# Mutations in an antibody Fv modelled against a YhzD-like protein

Target, a YhzD-like protein from Thermoactinomycetaceae: MYHMTVFDDDGKKLYDSPIEATSDEEAKEKGTVWLKEHRRQDAPYRIFHRTGRLIAFHSHKGKHA

Starting Fv, with VH and VL each numbered sequentially: VH: QVQLVQSGAEVKKPGSSVKVSCKASGGTFSDYAISWVRQAPGQGLEWMGWIDPEDGETNYAQKFQGRVIITADESSNTAYMELNSLKSEDTAVYYCAKMPAFTEEYFNEDLFGILDIWGQGTMVTVSS VL: DIVLTQTPLSLPVSLGDQASISCRSSQSLLDDFGLIFLHWYLQKPGQSPKLLIYKVSNRYSGVPDRFSGSGSGTDFTLKISRVEAEDLGVYFCSQYTLSGPVTFGAGTKLELK

A model of the two together, with the target as the first chain:
Amino acid sequence: MYHMTVFDDDGKKLYDSPIEATSDEEAKEKGTVWLKEHRRQDAPYRIFHRTGRLIAFHSHKGKHA
Amino acid sequence: QVQLVQSGAEVKKPGSSVKVSCKASGGTFSDYAISWVRQAPGQGLEWMGWIDPEDGETNYAQKFQGRVIITADESSNTAYMELNSLKSEDTAVYYCAKMPAFTEEYFNEDLFGILDIWGQGTMVTVSS
Amino acid sequence: DIVLTQTPLSLPVSLGDQASISCRSSQSLLDDFGLIFLHWYLQKPGQSPKLLIYKVSNRYSGVPDRFSGSGSGTDFTLKISRVEAEDLGVYFCSQYTLSGPVTFGAGTKLELK
Repeated sequence: MYHMTVFDDDGKKLYDSPIEATSDEEAKEKGTVWLKEHRRQDAPYRIFHRTGRLIAFHSHKGKHA
Repeated sequence: QVQLVQSGAEVKKPGSSVKVSCKASGGTFSDYAISWVRQAPGQGLEWMGWIDPEDGETNYAQKFQGRVIITADESSNTAYMELNSLKSEDTAVYYCAKMPAFTEEYFNEDLFGILDIWGQGTMVTVSS
Repeated sequence: DIVLTQTPLSLPVSLGDQASISCRSSQSLLDDFGLIFLHWYLQKPGQSPKLLIYKVSNRYSGVPDRFSGSGSGTDFTLKISRVEAEDLGVYFCSQYTLSGPVTFGAGTKLELK
């Protein structure tokens, strides 16, 4: 199980919900789909494994993984 | 409340292996990860790795990669740590500890990486 | 790996003293989202470690309010406002990177003068 948080430009949470996925790759793909559907491809976001392991992110400073 | 009870003390020869068990009671075993930490006599704490019983994901400290195997058996609510190719420097107390994980109903990033409930420790002595 | 350096390694006190323990990291622990996963544990003689403080300054359940944590970046402090006999033992700081290793400081022994 995974969790995604997406932020607006003011740091408010636009999305803060679980992602049902069985792999890191599936979780990242579903996160990308959400970002595209909501026109938030440039938004700061994080995707965590349920243990707190960060698998994907994009920060306001342009850092990503 | 979650409780962690570990297997008893062991005396091992160099080159052998040890497998320590950590039985959980209370709570739901798949709702958290189990971390393993050791402490050599008179020394500090050294993290070895963790397992998430929900999906079997493991994460090992680089120092132990290739020598440690951490497993979990959900049917018995038990985690195991096996350390291979033992050396005298592996003489230590080995602890298991609960690392909170989030669920669909509960997400709190403030708790990431904490070890909130610890087992009683298992002394492993490696001597020739 | 991130190295945590604790000072002092030994801290002799009298009961009722204020105590202050430092933990310094080899690099900033502040992540890109403003989070710092620095935690404090107490190991009393003959016991397993117990969590005291998580995420720099949050007291864990059942921890007395005489314990406080502070800090940012690379410098962190645990303070005990009035040391009691039950506070004696070894204090460890720890850190968690979101992708790997947990590391611990070497410990600070709080002991009677």

All structures and outcomes here came from computational prediction rather than laboratory measurement.

## VH A33Y + VH D55K + VL S99P

Benchmarked against the starting design, this variant ranked lower for predicted binding. It could not be placed reliably on the target. VH Ala33 had grazed target Thr51, VH Asp55 had hydrogen-bonded to target His49, and VL Ser99 had made no steady contact. Added bulk or a positive charge near target Arg50 may have been unfavorable.

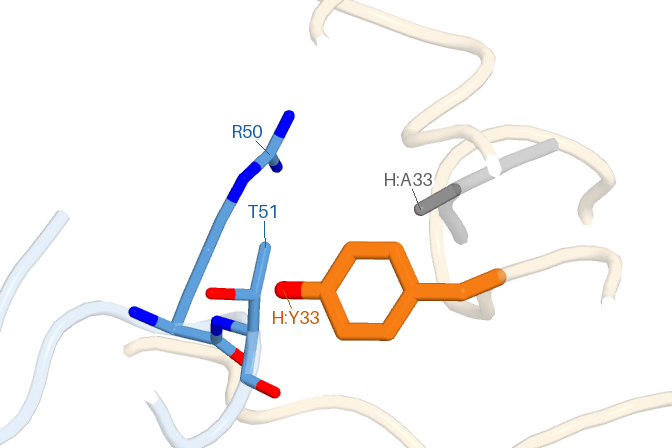
VH A33Y with target Arg50 and Thr51; close-ups show old side chains in gray, new ones in orange and target residues in blue. Dashes in these pictures mark polar contacts in a single prediction; a bond that most other predictions lack is treated as absent in the text.

## VH F107Y + VL F33L

Versus the starting design, this pair was predicted to bind better and became the best design so far. VH Tyr107 kept the contact with target His3 but lost Phe48, which VL Leu35 now reached. VL Leu33 retained target Phe7, Phe57 and Ser59, lost packing against Tyr45 and Arg46, and gained a backbone hydrogen bond to Arg46. Neither mutation could be credited alone.

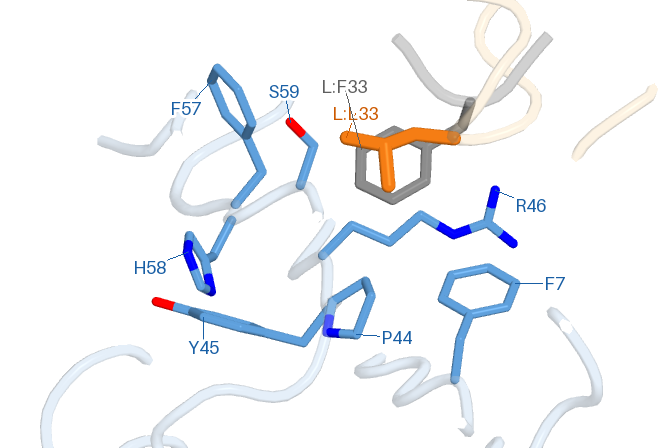
VL F33L with target Phe7, Tyr45, Arg46, Phe57 and Ser59.

## VL L33F + VL T97S + VL L98P

With these mutations, the binder was expected to bind about as before, and they were not retained. VL Phe33 regained target Tyr45 and Arg46 packing but lost the hydrogen bond. VL Pro98 added target Phe48 and a backbone hydrogen bond with Leu54, while VL position 97 remained uninvolved. VL Leu35 lost target Phe48, so gains and losses may have cancelled.

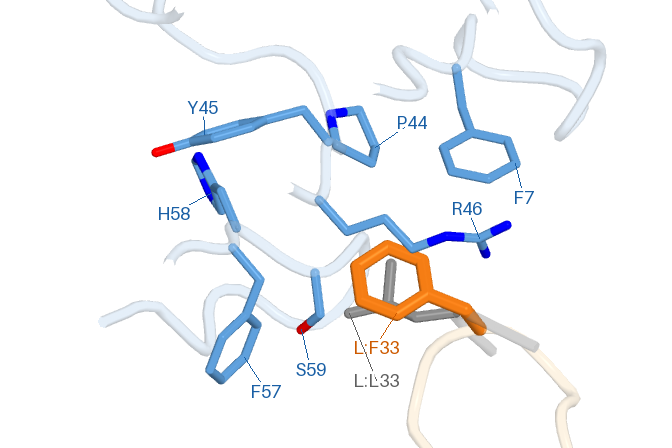
VL L33F with target Phe7, Tyr45, Arg46, Phe57 and Ser59.

## VH D52E + VH F112Q + VL L98Y

Benchmarked against the best design so far, this variant ranked far lower for predicted binding. No dependable complex emerged. VH Asp52 had formed a salt bridge with target Arg50, VH Phe112 had rested on target Phe48 and Gly52, and VL Leu98 on target Leu54. A longer acid might have misaligned the bridge, and polar glutamine probably suited the aromatic patch poorly.

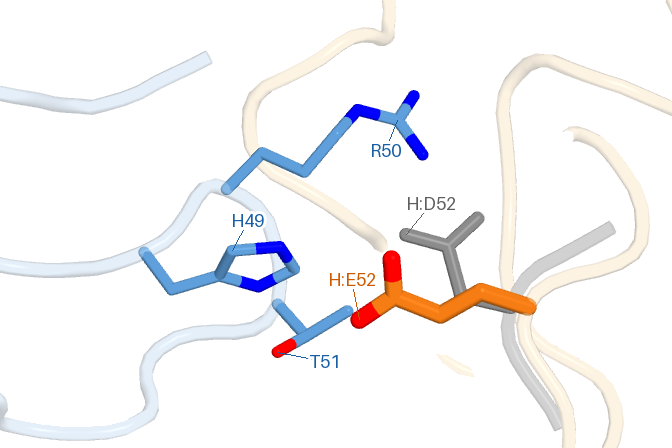
VH D52E, overlaid on the earlier design's pose, with target His49, Arg50 and Thr51.

## VH F102D + VH F112P + VL L33F

Versus the best design so far, this combination was predicted to bind far worse. Its placement was uncertain. VH Phe102 had lain against target Met1, Tyr2, His3, His49 and Arg50, with its backbone hydrogen-bonded to Arg50. Removing this ring and that of VH Phe112 probably stripped away much nonpolar contact; VL Phe33 had been accommodated before.

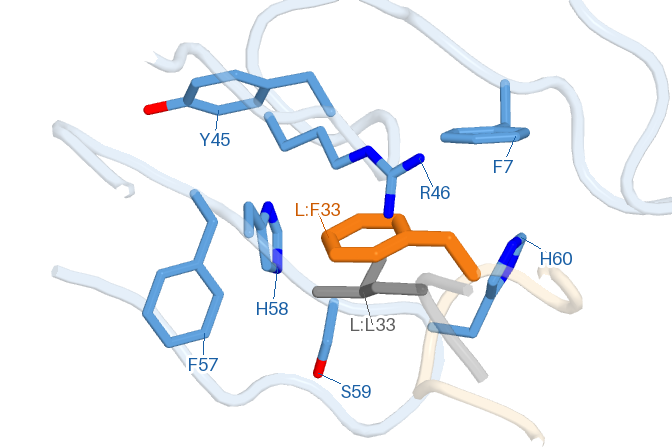
VL L33F with target Phe7, Tyr45, Arg46, Phe57 and Ser59.

## VH S30I + VH D31G + VL L30K

With these mutations, the binder was expected to bind less avidly. The model settled on no clear arrangement. VH Ser30 and Asp31 had hydrogen-bonded to target Arg50 through their backbones, which a flexible glycine might have unsettled. VL Leu30 had touched target Lys63, where lysine could have introduced repulsion.

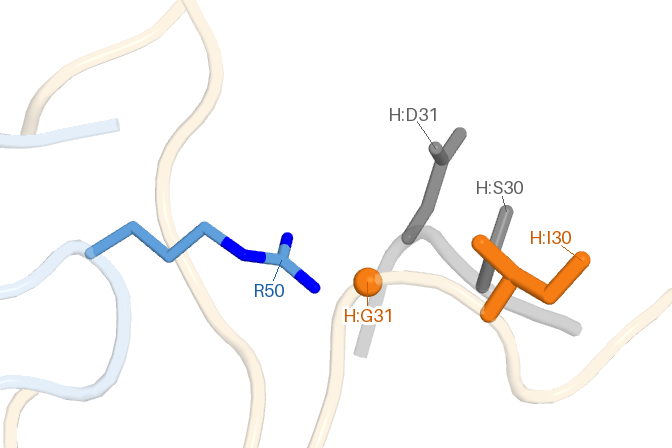
VH S30I and VH D31G with target Arg50.

## VH Y107G + VH F112Y + VL D32N

Benchmarked against the best design so far, this variant ranked far lower in predicted affinity. Its docking was unreliable. Glycine removed the VH ring that had met target His3, and VH Tyr112 added a hydroxyl where phenylalanine had met target Phe48 and Gly52. VL Asp32 had only brushed target Ser59 and Lys61, so the VH mutations seemed likelier causes.

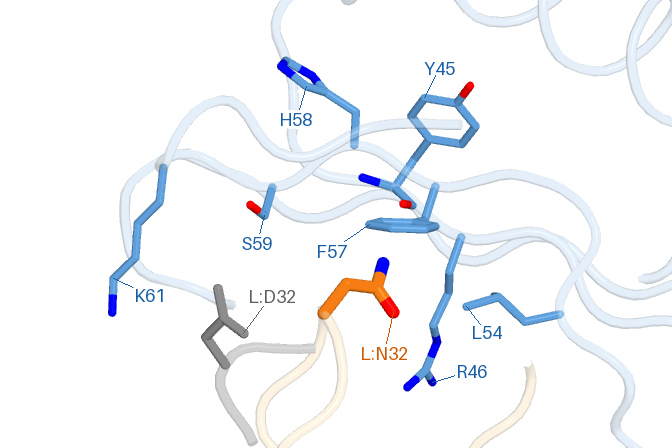
VL D32N, overlaid on the earlier design's pose, with target Ser59 and Lys61.

## VH F102L + VH Y107V + VL L35F

Versus the best design so far, this set was predicted to bind worse. VH Leu102 kept the backbone bonds to target Arg50 and reached Phe48, but lost Met1, Tyr2 and His49. VH Val107 still touched target His3, whereas VL Phe35 left target Phe48 and only skimmed Arg46. Reduced nonpolar coverage plausibly contributed.

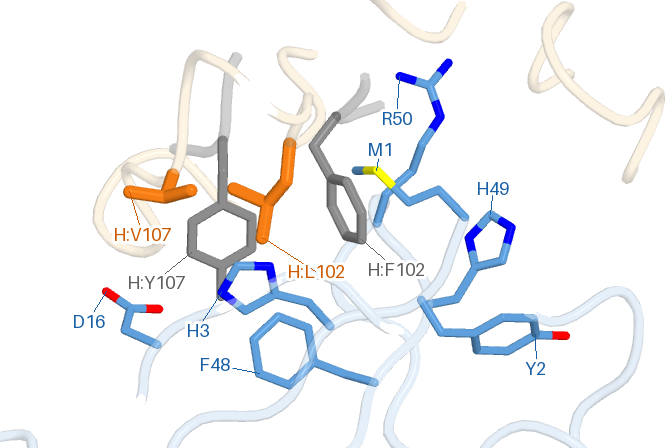
VH F102L and VH Y107V with target Met1, Tyr2, His3, Phe48, His49 and Arg50.

## VH Y107F + VH F112L

With this pair, the modelled binder bound less avidly. No trustworthy placement was found. VH Phe107 had contacted target His3 in the starting design, so suspicion fell mainly on VH Leu112. Although hydrophobic, leucine lacked the flat ring that had covered target Phe48 and Gly52.

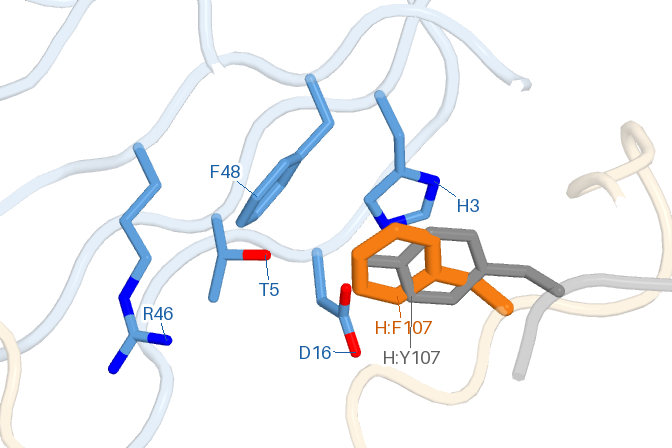
VH Y107F with target His3, Arg46 and Phe48.

## VL L33N + VL G34V + VL L98P

Benchmarked against the best design so far, this variant ranked lower for predicted binding. VL Asn33 lost target Phe7, Phe57 and Ser59 and barely reached Arg46, suggesting that this aromatic patch needed a nonpolar partner. VL position 34 shifted its marginal contact from target Arg46 to Phe57, and VL Pro98 kept target Leu54.

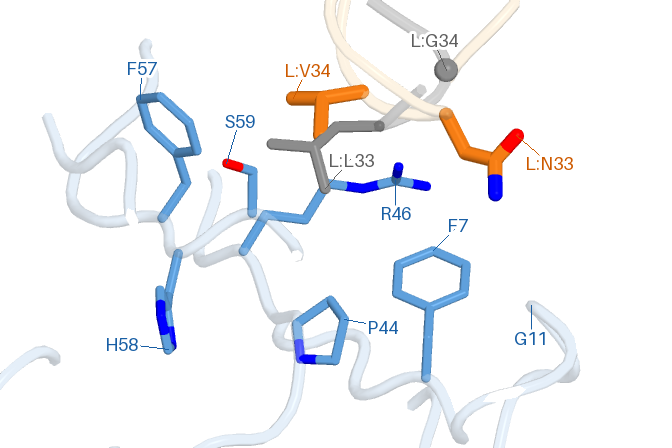
VL L33N and VL G34V with target Phe7, Arg46, Phe57 and Ser59.

## VH F102Y + VH T103D + VH F112I

Versus the best design so far, these mutations were predicted to bind far worse. The complex was too uncertain to interpret. VH Thr103 had lightly touched target Met1 and Arg50. The hydroxyl at VH 102, the charge at VH 103 or the missing ring at VH 112 could each have disturbed CDR-H3.

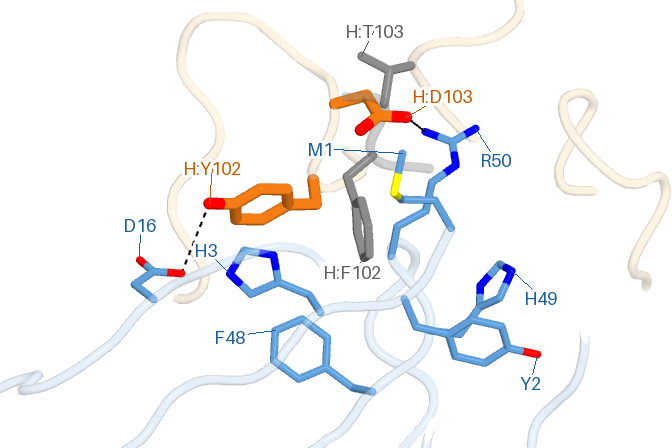
VH F102Y and VH T103D with target Met1, Tyr2, His3, His49 and Arg50.

## VL G34K + VL L98F

With this pair, predicted binding stayed about the same, and the best design so far was kept. VL Lys34 lost glycine's faint contact with target Arg46, and VL Phe98 met target Leu54 as leucine had. The larger side chain apparently added nothing useful.

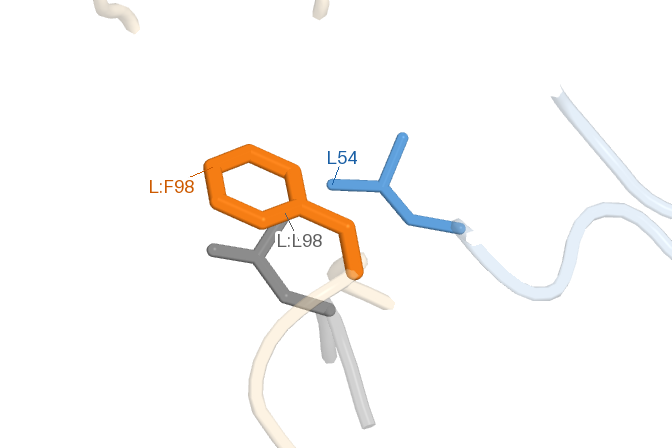
VL L98F with target Leu54.

## VH T103W + VH Y107S + VL L98P

Benchmarked against the best design so far, this variant ranked far lower for predicted binding. Its position on the target was unresolved. VL Pro98 had been tolerated earlier, which pointed toward the VH mutations: tryptophan might have crowded target Met1 and Arg50, while serine offered little surface to target His3.

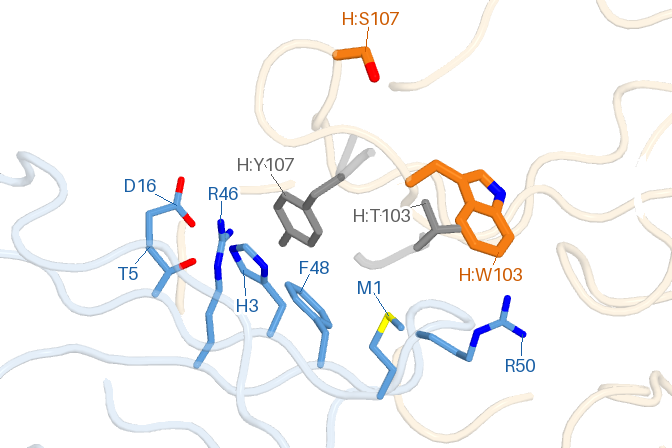
VH T103W and VH Y107S, overlaid on the earlier design's pose, with target Met1, His3 and Arg50.

## VH E57D + VL L33F + VL L98P

Versus the best design so far, this combination was predicted to bind better and was carried forward. VH Asp57 kept the salt bridge with target Arg53 and added contact with His49. VL Phe33 regained target Tyr45 and Arg46 packing, while VL Pro98 added target Phe48 and the Leu54 backbone bond. Both VL mutations had earlier been roughly neutral alongside VL T97S, suggesting that the shorter acid helped here.

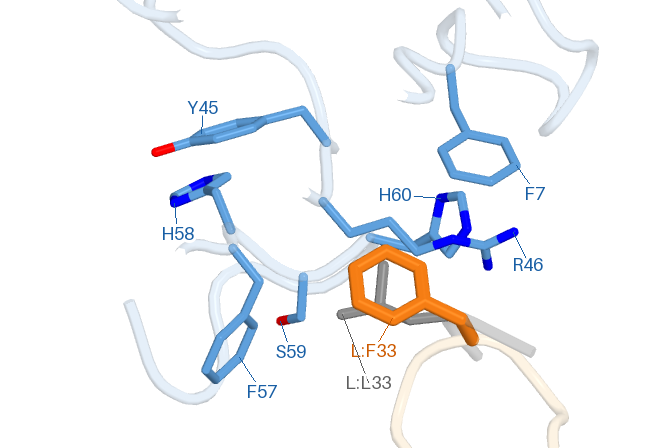
VL L33F with target Phe7, Tyr45, Arg46, Phe57 and Ser59.

## VH D55N + VL D32T + VL L35D

With these mutations, the binder was expected to bind far less avidly. No convincing complex formed. VH Asp55 had hydrogen-bonded to target His49, and VL Asp32 had lain against target Ser59. Both lost their charge, while VL Asp35 introduced one where leucine had grazed target Arg46 and Phe48. Any of these might have been costly.

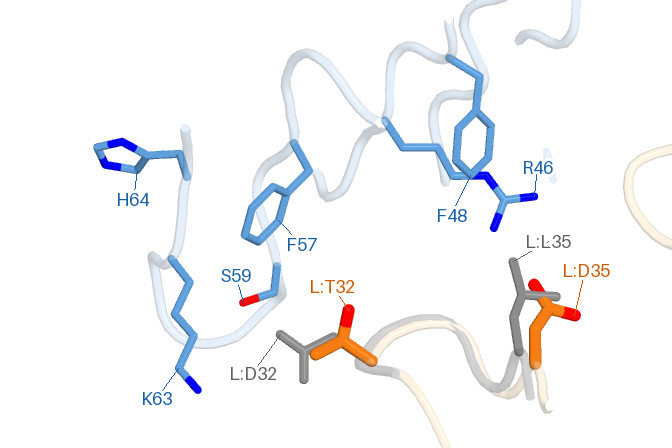
VL D32T and VL L35D with target Arg46, Phe48, Ser59 and Lys63.

## VH D31T + VH D57E + VL P101R

Benchmarked against the best design so far, this variant ranked far higher for predicted binding and replaced it. VH Thr31 preserved the backbone bond to target Arg50. The restored VH Glu57 hydrogen-bonded to target His49 and still paired with Arg53, so aspartate was not required. VL position 101 made no steady contact before or after, but nearby VL Tyr96 moved its hydrogen bonding from the target Gly52 and Arg53 backbone to Thr51. VL Leu35 also regained target Phe48. These shifts did not clearly explain so large a gain.

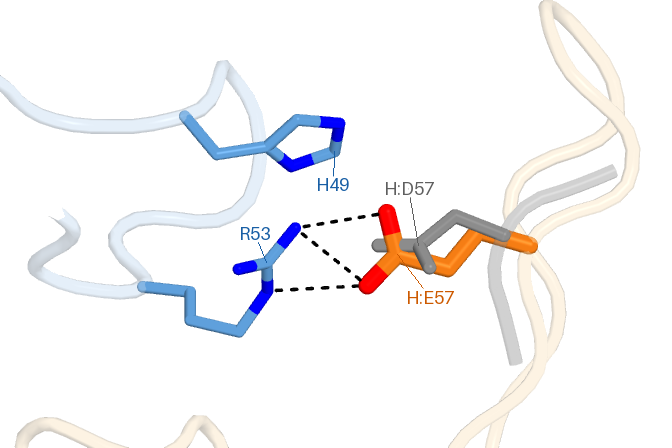
VH D57E with target His49 and Arg53.

## VH F112P + VL L35I

Versus the best design so far, this pair was predicted to bind far worse. VH Pro112 kept target Gly52 but lost Phe48, and VL Ile35 exchanged target Phe48 for Arg46. VH Phe102 also lost target Met1, Tyr2 and His3, suggesting a wider displacement of CDR-H3.

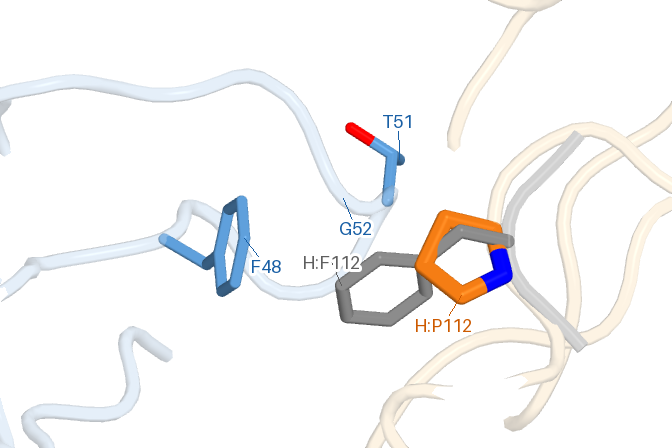
VH F112P with target Phe48, Thr51 and Gly52.

## Final design

The best design overall came from the VH D31T + VH D57E + VL P101R variant. It differed from the start by VH D31T + VH F107Y + VL L98P + VL P101R and ranked far higher for predicted binding, with a confidently modelled interface.

Final sequence: VH: QVQLVQSGAEVKKPGSSVKVSCKASGGTFSTYAISWVRQAPGQGLEWMGWIDPEDGETNYAQKFQGRVIITADESSNTAYMELNSLKSEDTAVYYCAKMPAFTEEYYNEDLFGILDIWGQGTMVTVSS VL: DIVLTQTPLSLPVSLGDQASISCRSSQSLLDDFGLIFLHWYLQKPGQSPKLLIYKVSNRYSGVPDRFSGSGSGTDFTLKISRVEAEDLGVYFCSQYTPSGRVTFGAGTKLELK

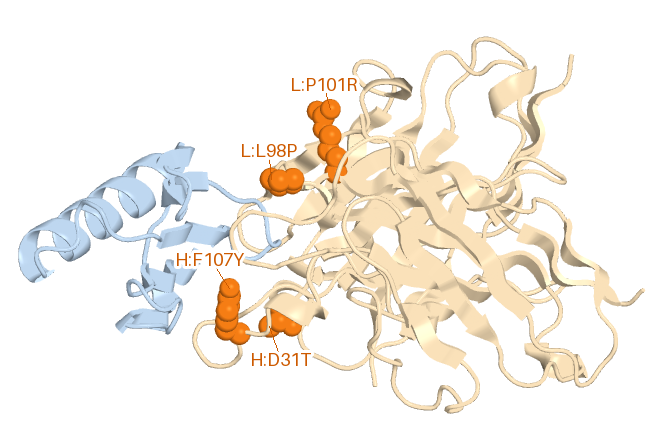
The final complex, with the target in pale blue, the binder in pale orange and side chains that differ from the start as orange spheres.

## What the predictions favored

The predictions favored phenylalanine at VH 112, against target Phe48 and Gly52, and at VH 102, spanning target Met1 to His3 and Phe48 to Arg50. Every variant replacing either fared worse, although always with other mutations. Tyrosine at VH 107 covered target His3. VL 33 suited phenylalanine or leucine against target Phe7 and Phe57, and VL 98 accepted leucine, phenylalanine or proline against target Leu54.

The favored polar contacts centered on target Arg50, held by VH Asp52 and Glu54 and the backbones of VH 30, 31 and 102. VH Asp55 met target His49, either acid at VH 57 paired with target Arg53, and VH Glu109 paired with target Arg46.

The predictions argued against losing the CDR-H3 rings, placing polar residues at VL 33 or 35, and removing the charge at VH 55, though none of these changes was tested alone.